Q: The surface this nanobody covers is a patch of helices and loops on a bacterial phosphotyrosine protein phosphatase I domain-containing protein, with hydrophobic side chains set among charged ones.

The target is: MNLLFICSQNKRRSLTAEKIFNGYNGHRAYSAGTESNSRIKVTPGLLKQADIIFCMEKKHVRRIREKYPDIVDGKKLICLNIHDDYEFMDRELQELLESYVYEYIS

The starting nanobody is: QWQLVESGGGLVQAGGSLRLSCTASGFTYPISVEAWYRQTAGNEREWVAFINSKGYTRYAKSVKGRFTISRDNAKNTVYLQMNSLKPEDTAVYYCATFTEDEDGDIDEHWGQGTPVTVSS

Computed backbone of the complex, before any changes:
């Protein structure tokens, strides 16, 4: 499956998720941010290719539904409720991501 | 300006061991994470192991218990000790370094790759 991880700036949470889940059980992982200064910004193309969209917070869910309602309306969309409290590849962040994401991709 | 120099690959029989090395130099920004990836023909690079700046290590399920990542800060070198090698470990192994600039941006840096062949 194609897994898309979304946070605000794509520097910590969503990038960590991409790095640890890409290639897991044959899945492909991608990441993007909702903000203009993001490492990689969310695009219609990224949303369209995703089989599952994982958002770190409810504000990210609202932002993509508002901006891309026609694309997102048919997509499986999961909110992880992981706040911006972690560095890139932080141990606790990885453990949270695994505990929340694993059941959807096993 | 920056360099990642990989070494230690080669041909080994199944059950054998190899130690890969990756020496970093010339980086302007601090290194936050160092990792090993591997790639077989026609596939994407697969994560193998990482070590973060606090020394936390993590391994892919397929190598856990057989491979060990470690770092020698005095030499700016990261190692991958690969034990109990299997033919399915055959791949090109890449050293990867993730730096964080003053704006918090994470940049990826990749070595040229070192081939490892495990014969049955």
């Amino acid at each position: 499956m194609n897994l898309l991880f979304i946070c605000s700036q794509n520097k910590r949470r969503s990038l960590t998720a991409e790095k640890i889940f890409n290639g897991y059980n044959g899945h492909r992982a991608y990441s993007a941010g909702t903000e203009s200064n993001s490492r990689i910004k969310v695009t219609p193309g990224l949303l369209k290719q995703a089989d599952i969209i994982f958002c770190m917070e409810k504000k990210h869910v609202r932002r993509i539904r508002e901006k891309y309602p026609d694309i997102v309306d048919g997509k499986k969309l999961i909110c992880l409720n992981i706040h911006d409290d972690y560095e890139f590849m932080d141990r606790e962040l990885q453990e949270l991501l695994e505990s929340y994401v694993y059941e959807y991709i096993s | 300006q920056w360099q990642l120099v990989e070494s230690g690959g080669g041909l080994v029989q199944a059950g054998g061991s190899l130690r890969l090395s990756c020496t970093a130099s010339g980086f302007t920004y601090p290194i936050s994470v160092e990792a090993w990836y591997r790639q077989t023909a026609g596939n994407e690079r697969e994560w193998v192991a990482f070590i973060n700046s606090k020394g936390y290590t993590r391994y892919a399920k397929s190598v856990k218990g057989r491979f060990t990542i470690s770092r020698d800060n005095a030499k700016n070198t990261v190692y991958l000790q690969m034990n109990s090698l299997k033919p399915e470990d055959t791949a090109v192994y890449y050293c990867a370094t993730f730096t964080e600039d003053e704006d918090g941006d994470i940049d990826e840096h990749w070595g040229q790759g070192t081939p490892v062949t495990v014969s049955s």

How do they meet?

A: The structures and all changes in binding here are computed, not measured. Numbering is sequential along each chain, with no antibody scheme. Binder V33, F98 and I106 gather around target F88, CDR2 lies against target R91 and Q94, and acidic CDR3 residues pair with target K11, R12 and K19. Each step mutates the best design so far, called the template.

Q: Rate E100K: does it help, hurt or make no difference?

A: It is predicted to hurt badly. In CDR3, E100 forms a salt bridge with target R12 while sitting near the like charge of target E87. Lysine reverses both relationships, and no reliable binding pose emerges to show what goes wrong. The starting design stays.

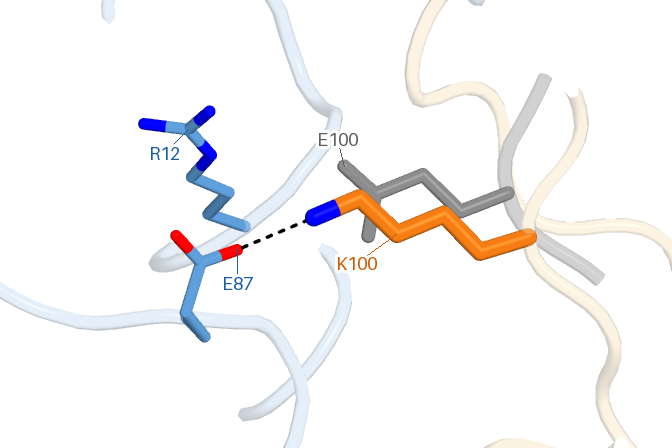
E100K beside target R12 and E87, with the old side chain gray, the new one orange and target residues blue. In every panel, a dashed line is a polar contact in that particular model; the discussion ignores those that don't recur across predictions.

Q: How should K54H with G104Y and I106E rank against the template?

A: Far below it in the prediction, with no settled pose. K54 in CDR2 only grazes target D90. In CDR3, the G104 backbone hydrogen-bonds to target R12, and I106 rests on target L15 and F88. A charge against those hydrophobic residues is a plausible cost, though the three mutations cannot be separated.

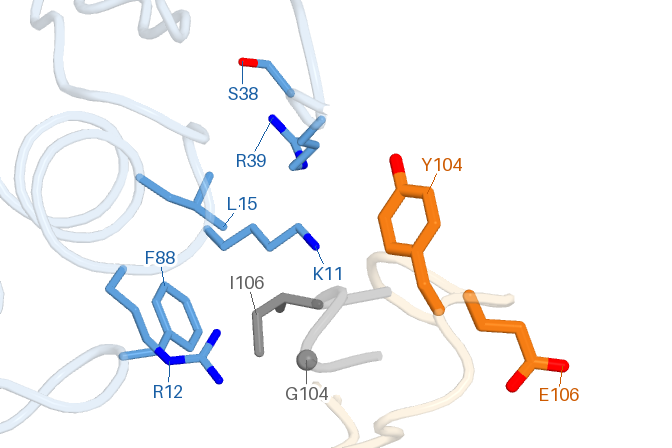
I106E and G104Y laid onto the template's pose, near target K11, R12, L15 and F88.

Q: Does a variant with S32M, Y56T and Y59H hold the target more tightly?

A: Yes, its predicted grip improves, and all three enter the template. In CDR2, T56 keeps the tyrosine's contact with target R91, while position 59 has no steady contact before or after. In CDR1, M32 gives up serine's faint touch on target F88. Binder F50 gains contact with target I20, and binder R58 with target R91, so CDR2 may sit more snugly.

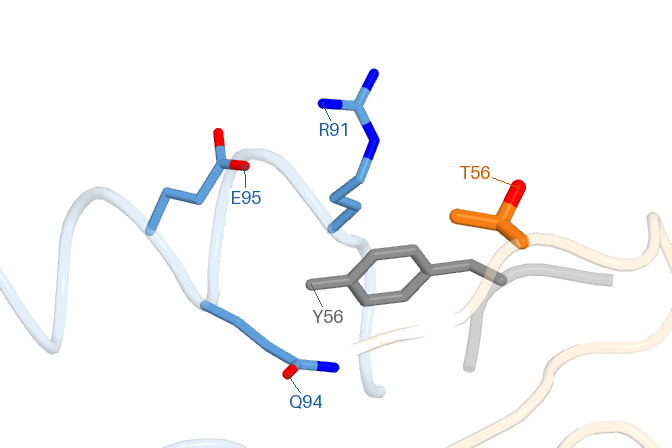
Y56T beside target R91, Q94 and E95.

Q: State whether V33Y with F50M and E108A is favourable or unfavourable.

A: Strongly unfavourable, as modelled. In the template, V33 in CDR1 touches target F88 and M89, F50 in CDR2 meets target I20, M89 and Q94, and E108 in CDR3 pairs with target K19. The variant cannot be placed reliably. Crowding by tyrosine, loss of the phenyl ring and loss of the salt bridge could each contribute.

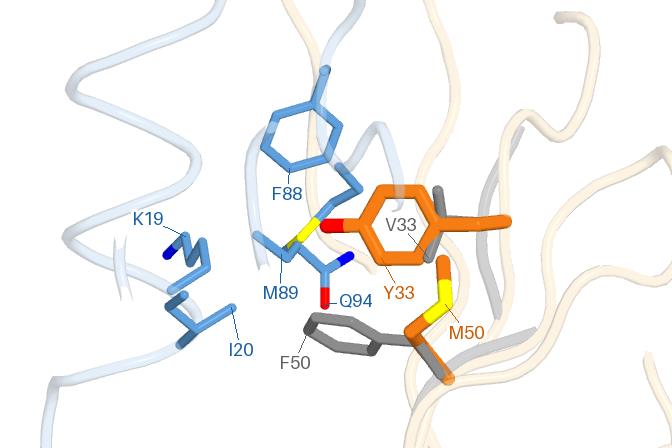
V33Y and F50M laid onto the template's pose, near target I20, F88, M89 and Q94.

Q: Is the variant with R58G and E100K predicted to be the better binder?

A: Yes, predicted better, and both are carried forward. R58 in CDR2 lies against target R91 and Q94, hydrogen-bonds to Q94 and forms a salt bridge with target E98, whereas glycine merely brushes Q94. K100 loses the bridge to target R12 and has no steady partner. Elsewhere, framework W47 and K61 gain contact with target Q94 and Y102 respectively, and binder F50 trades target I20 for D90.

Removing arginine may let the framework settle closer. E100K alone fares badly in the starting design, so its effect seems to depend on the surrounding sequence.

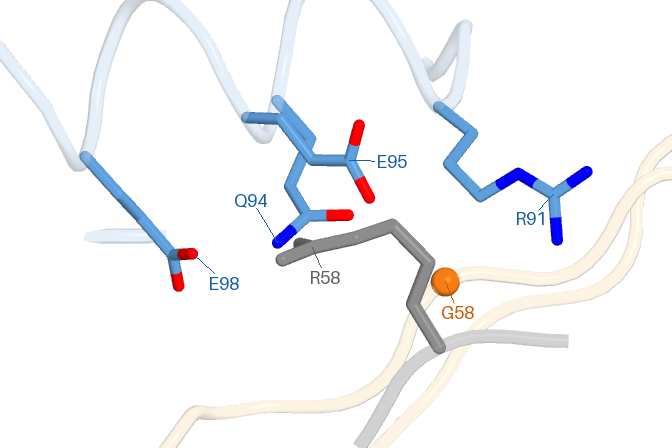
R58G beside target R91, Q94 and E98.

Q: Is F50I with D103Y and I106M better, worse or the same as the template?

A: Far worse by prediction, with no dependable pose. Binder F50 covers target M89, D90 and Q94, and I106 sits on target L15 and F88, while D103 in CDR3 scarcely reaches target K11. Positions 50 and 106 stay hydrophobic, so shape may matter, but no single mutation can be blamed.

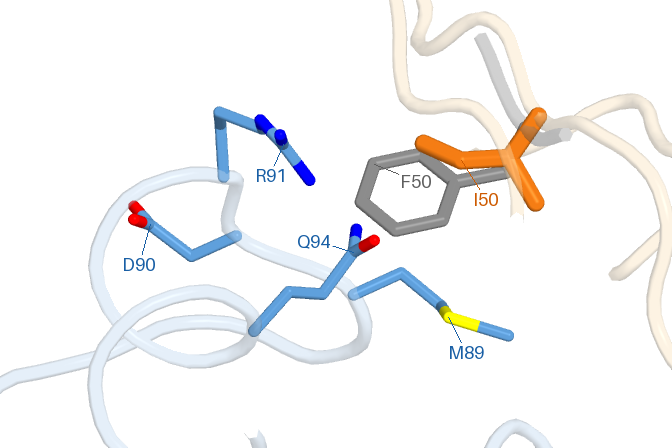
F50I beside target M89, D90 and Q94.

Q: Do G58L and F98Y together help or hurt?

A: They are expected to hurt greatly, and the pose becomes uncertain. Leucine adds bulk where G58 just reaches target Q94. Tyrosine adds a hydroxyl to the CDR3 ring that lies against target K19 and F88. Either addition might spoil a close fit.

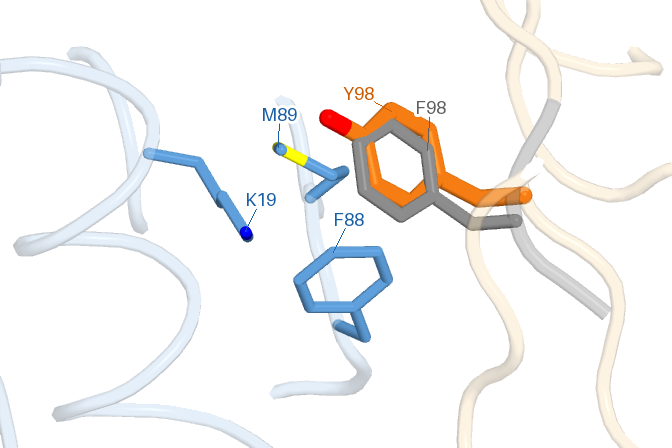
F98Y beside target K19, F88 and M89.

Q: Where does T56Y rank against the template?

A: Below it in predicted binding. Threonine sits against target R91, which the restored tyrosine hardly touches. Binder M32 gains contact with target E87, and K100 forms a salt bridge to it, without making up the difference. This lone reversal supports threonine at 56, perhaps because the smaller side chain fits better beside R91.

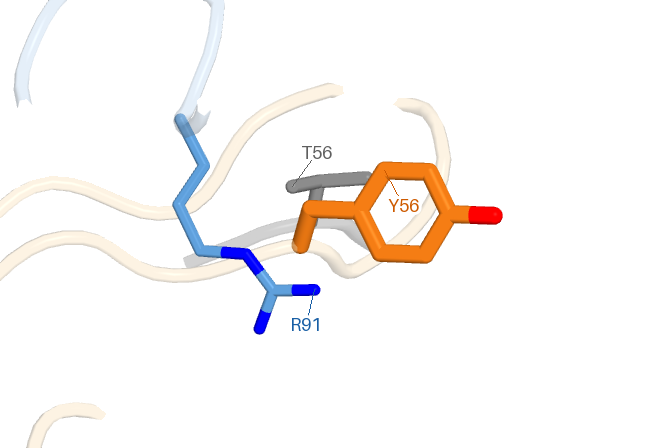
T56Y beside target R91.

Q: Do F98T and E108D tighten the hold?

A: Seemingly not; the modelled grip loosens sharply and no clear pose remains. Threonine offers much less surface than F98 for target K19 and F88. Aspartate keeps the charge of E108 but may be too short for its salt bridge to K19. Both mutations thus affect partners of the same lysine.

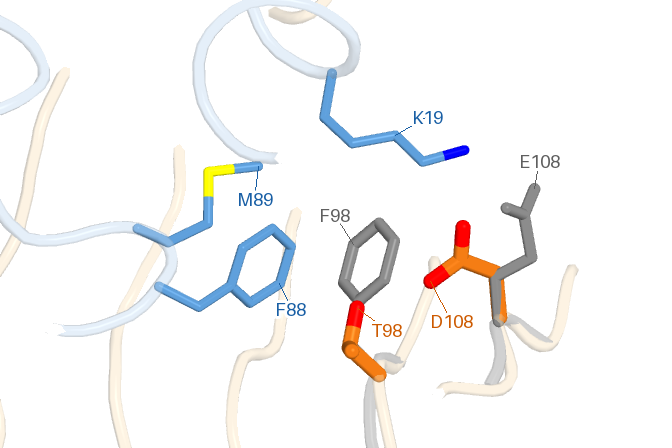
F98T and E108D laid onto the template's pose, near target K19 and F88.

Q: Is G58N favourable or unfavourable for binding?

A: Very unfavourable, the prediction says. Asparagine turns glycine's faint contact with target Q94 into a hydrogen bond, binder K100 pairs with target E87, and binder F50 exchanges target D90 for R91. These contacts do not explain the drop. Glycine's small size or backbone freedom may be worth more here than a hydrogen bond.

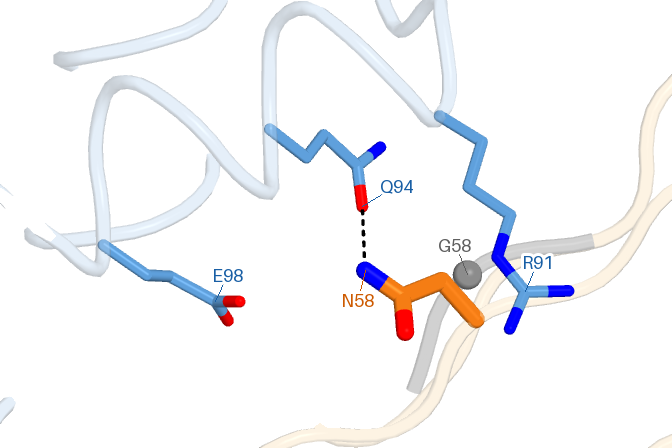
G58N beside target R91, Q94 and E98.

Q: Are V33I and I106E predicted to make a better binder?

A: No, predicted far worse, with its placement unresolved. Isoleucine adds a carbon where V33 already meets target F88 and M89. Glutamate puts a charge where I106 meets target L15 and F88. Crowding and the cost of stripping water from a carboxylate are both plausible causes.

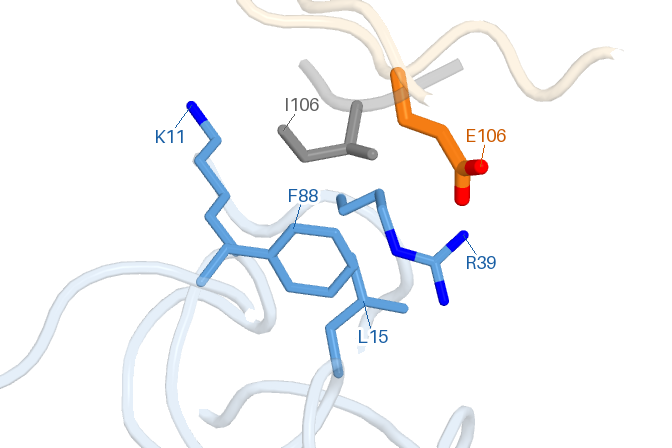
I106E laid onto the template's pose, near target K11, L15, R39 and F88.

Q: Is F50W with F98H and I106E better, worse or the same?

A: Much worse as computed, with no trustworthy pose. Tryptophan enlarges the ring facing target M89, D90 and Q94. Histidine and glutamate make two hydrophobic partners of target F88 more polar, which probably suits its ring poorly, though each mutation's share is unknown.

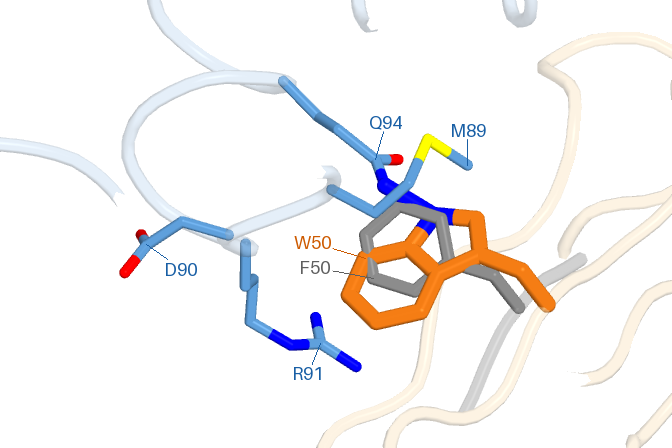
F50W beside target M89, D90 and Q94.

Q: Rate N52V with T57L and G104R: helpful, harmful or neutral?

A: Very harmful to predicted binding. Before and after, CDR2 positions 52 and 57 only skim target M89 and R91 respectively, and CDR3 position 104 skims target K11. Binder F50 loses target D90, but so small a change in contacts leaves the large drop unexplained.

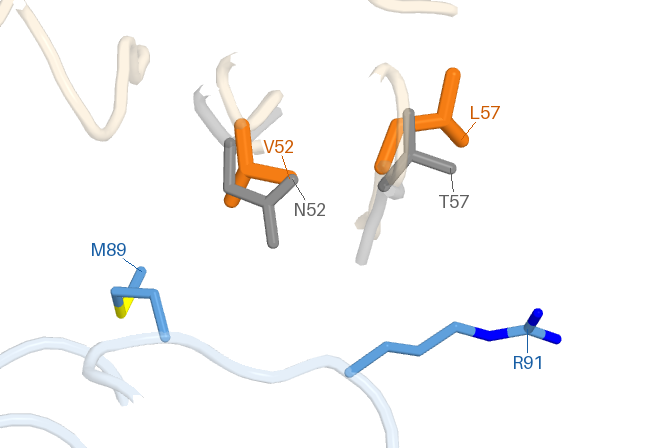
T57L and N52V beside target M89 and R91.

Q: How should F98E alone be ranked?

A: Far below the template in the prediction, and without a convincing pose. Glutamate could in principle pair with target K19, but it removes the ring lying against both K19 and F88. This single mutation suggests that the site needs hydrophobic surface more than a complementary charge.

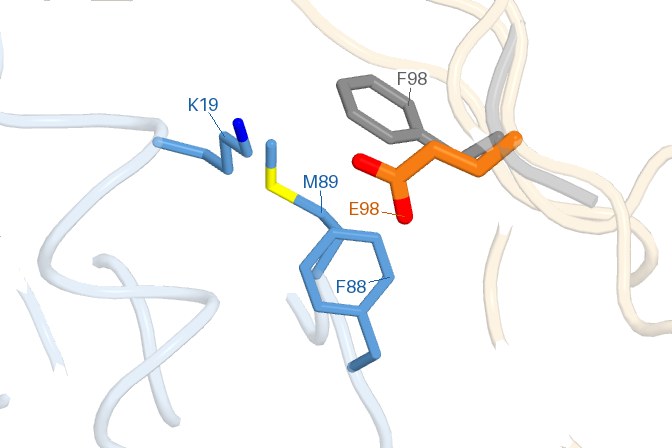
F98E laid onto the template's pose, near target K19, F88 and M89.

Q: Does the variant with T57I and F98I hold on more tightly?

A: No, its predicted grip is far looser and its pose undetermined. T57 has only a glancing contact with target R91, whereas F98 sits against target K19 and F88. Branched isoleucine may be a poor substitute for a flat ring, although T57I could also contribute.

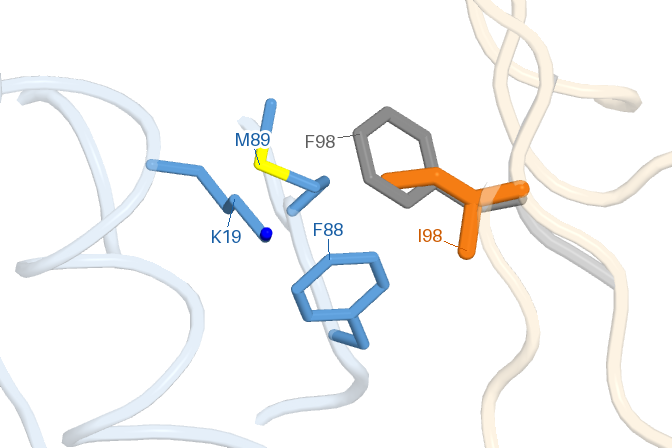
F98I beside target K19, F88 and M89.

Q: State whether T57A with F98Y and D103L is favourable.

A: It is modelled as highly unfavourable. Positions 57 and 103 keep their marginal contacts with target R91 and K11. The pose shifts, Y98 keeps target F88 but loses K19, and framework Y37 loses its hydrogen bond to the K19 backbone. The added hydroxyl may disturb that region, though F98Y is not isolated here.

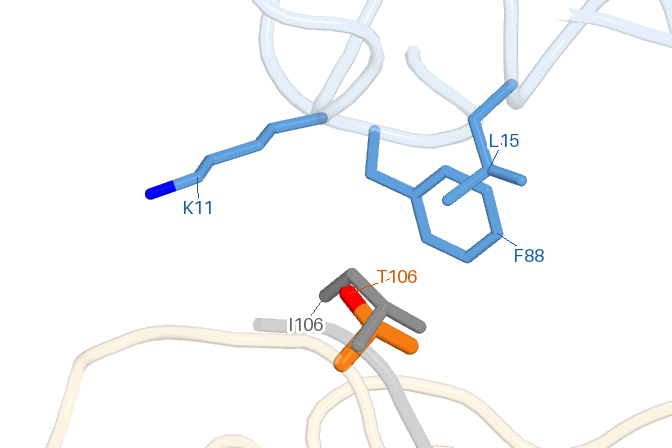
I106T beside target K11, L15 and F88.

Q: Taking V33L with I106T separately, is that variant predicted to be the better binder?

A: No, predicted far worse, with no firm placement. Leucine lengthens the side chain facing target F88 and M89, while threonine gives target L15 and F88 a smaller, more polar partner. Either could disrupt the cluster around F88. Like the variant with T57A, F98Y and D103L, which follows it in the order of steps, it leaves the template unchanged.

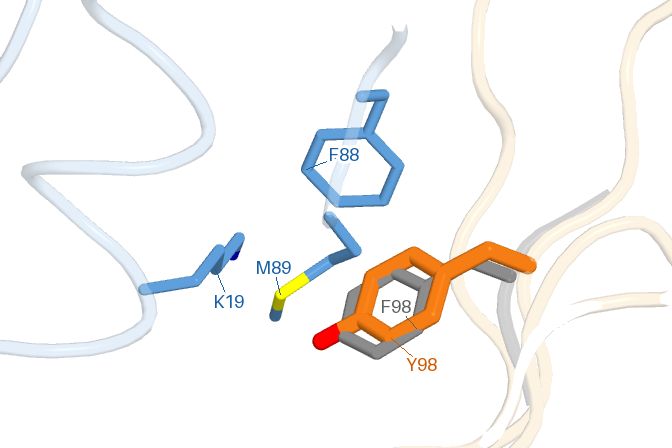
F98Y, from the variant with T57A and D103L, beside target K19, F88 and M89.

Q: Is V33L by itself better, worse or the same?

A: Far worse in the prediction, again with no reliable pose. Leucine is hydrophobic like valine, yet this mutation alone is enough for a large loss. Together with the tyrosine and isoleucine variants, it suggests little spare room against target F88 and M89.

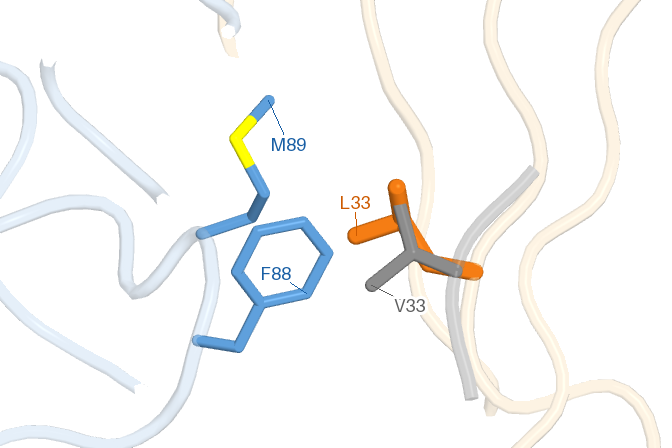
V33L beside target F88 and M89.

Q: Rate F50T: does it help, hurt or make no difference?

A: It is predicted to help, and it joins the template. F50 lies against target M89, D90 and Q94. Threonine keeps M89, gives up D90 and hydrogen-bonds to Q94, while framework Y37 gains packing against target K19. A methyl and a hydroxyl seem well matched to a spot between a methionine and a glutamine.

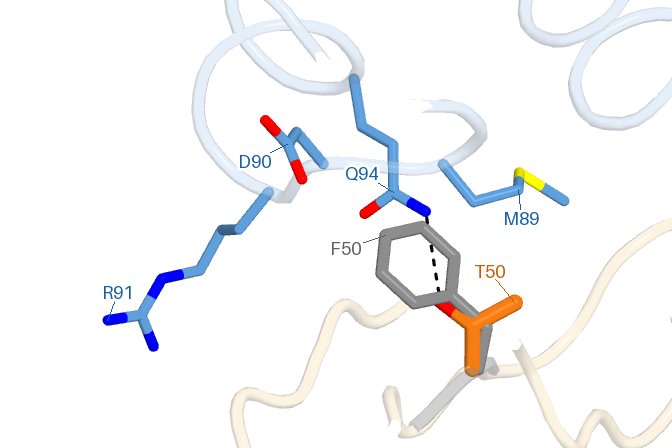
F50T beside target M89, D90 and Q94.

Q: Which design is best overall?

A: The one carrying S32M, F50T, Y56T, R58G, Y59H and E100K. It is predicted to bind far better than the start, with a confidently modelled interface.

Its sequence is: QWQLVESGGGLVQAGGSLRLSCTASGFTYPIMVEAWYRQTAGNEREWVATINSKGTTGHAKSVKGRFTISRDNAKNTVYLQMNSLKPEDTAVYYCATFTKDEDGDIDEHWGQGTPVTVSS

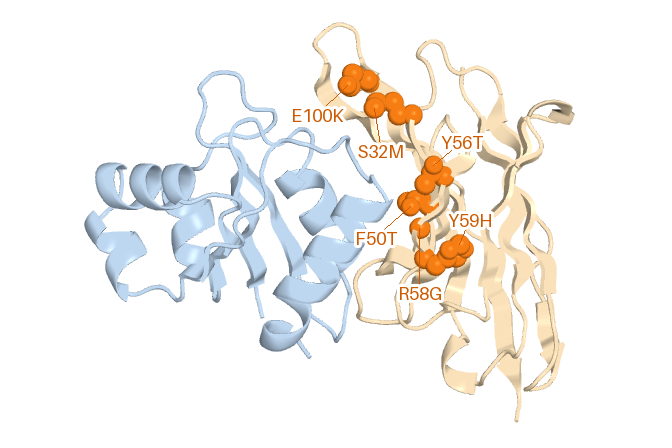
The whole final complex, with the target pale blue, the binder pale orange and side chains that differ from the start as orange spheres.

Q: What does this target want from a binder?

A: The predictions favour a closely fitted hydrophobic cluster around target F88: compact valine at binder position 33, phenylalanine at 98 and isoleucine at 106. Around it, they retain salt bridges from binder E44, D105 and E108 to target R28, K11 and K19 respectively, plus framework contacts from Y37, W47 and K61.

In CDR2 they favour small residues: threonine at 50 to meet target M89 and hydrogen-bond to Q94, threonine at 56 against target R91, and glycine at 58. They disfavour enlarging 33, replacing the ring at 98, and putting tyrosine at 56 or asparagine at 58. Replacing I106 also looks risky, though that evidence comes only from combined mutations. An extra hydrogen bond or salt bridge does not by itself improve predicted binding, and fit appears to matter more.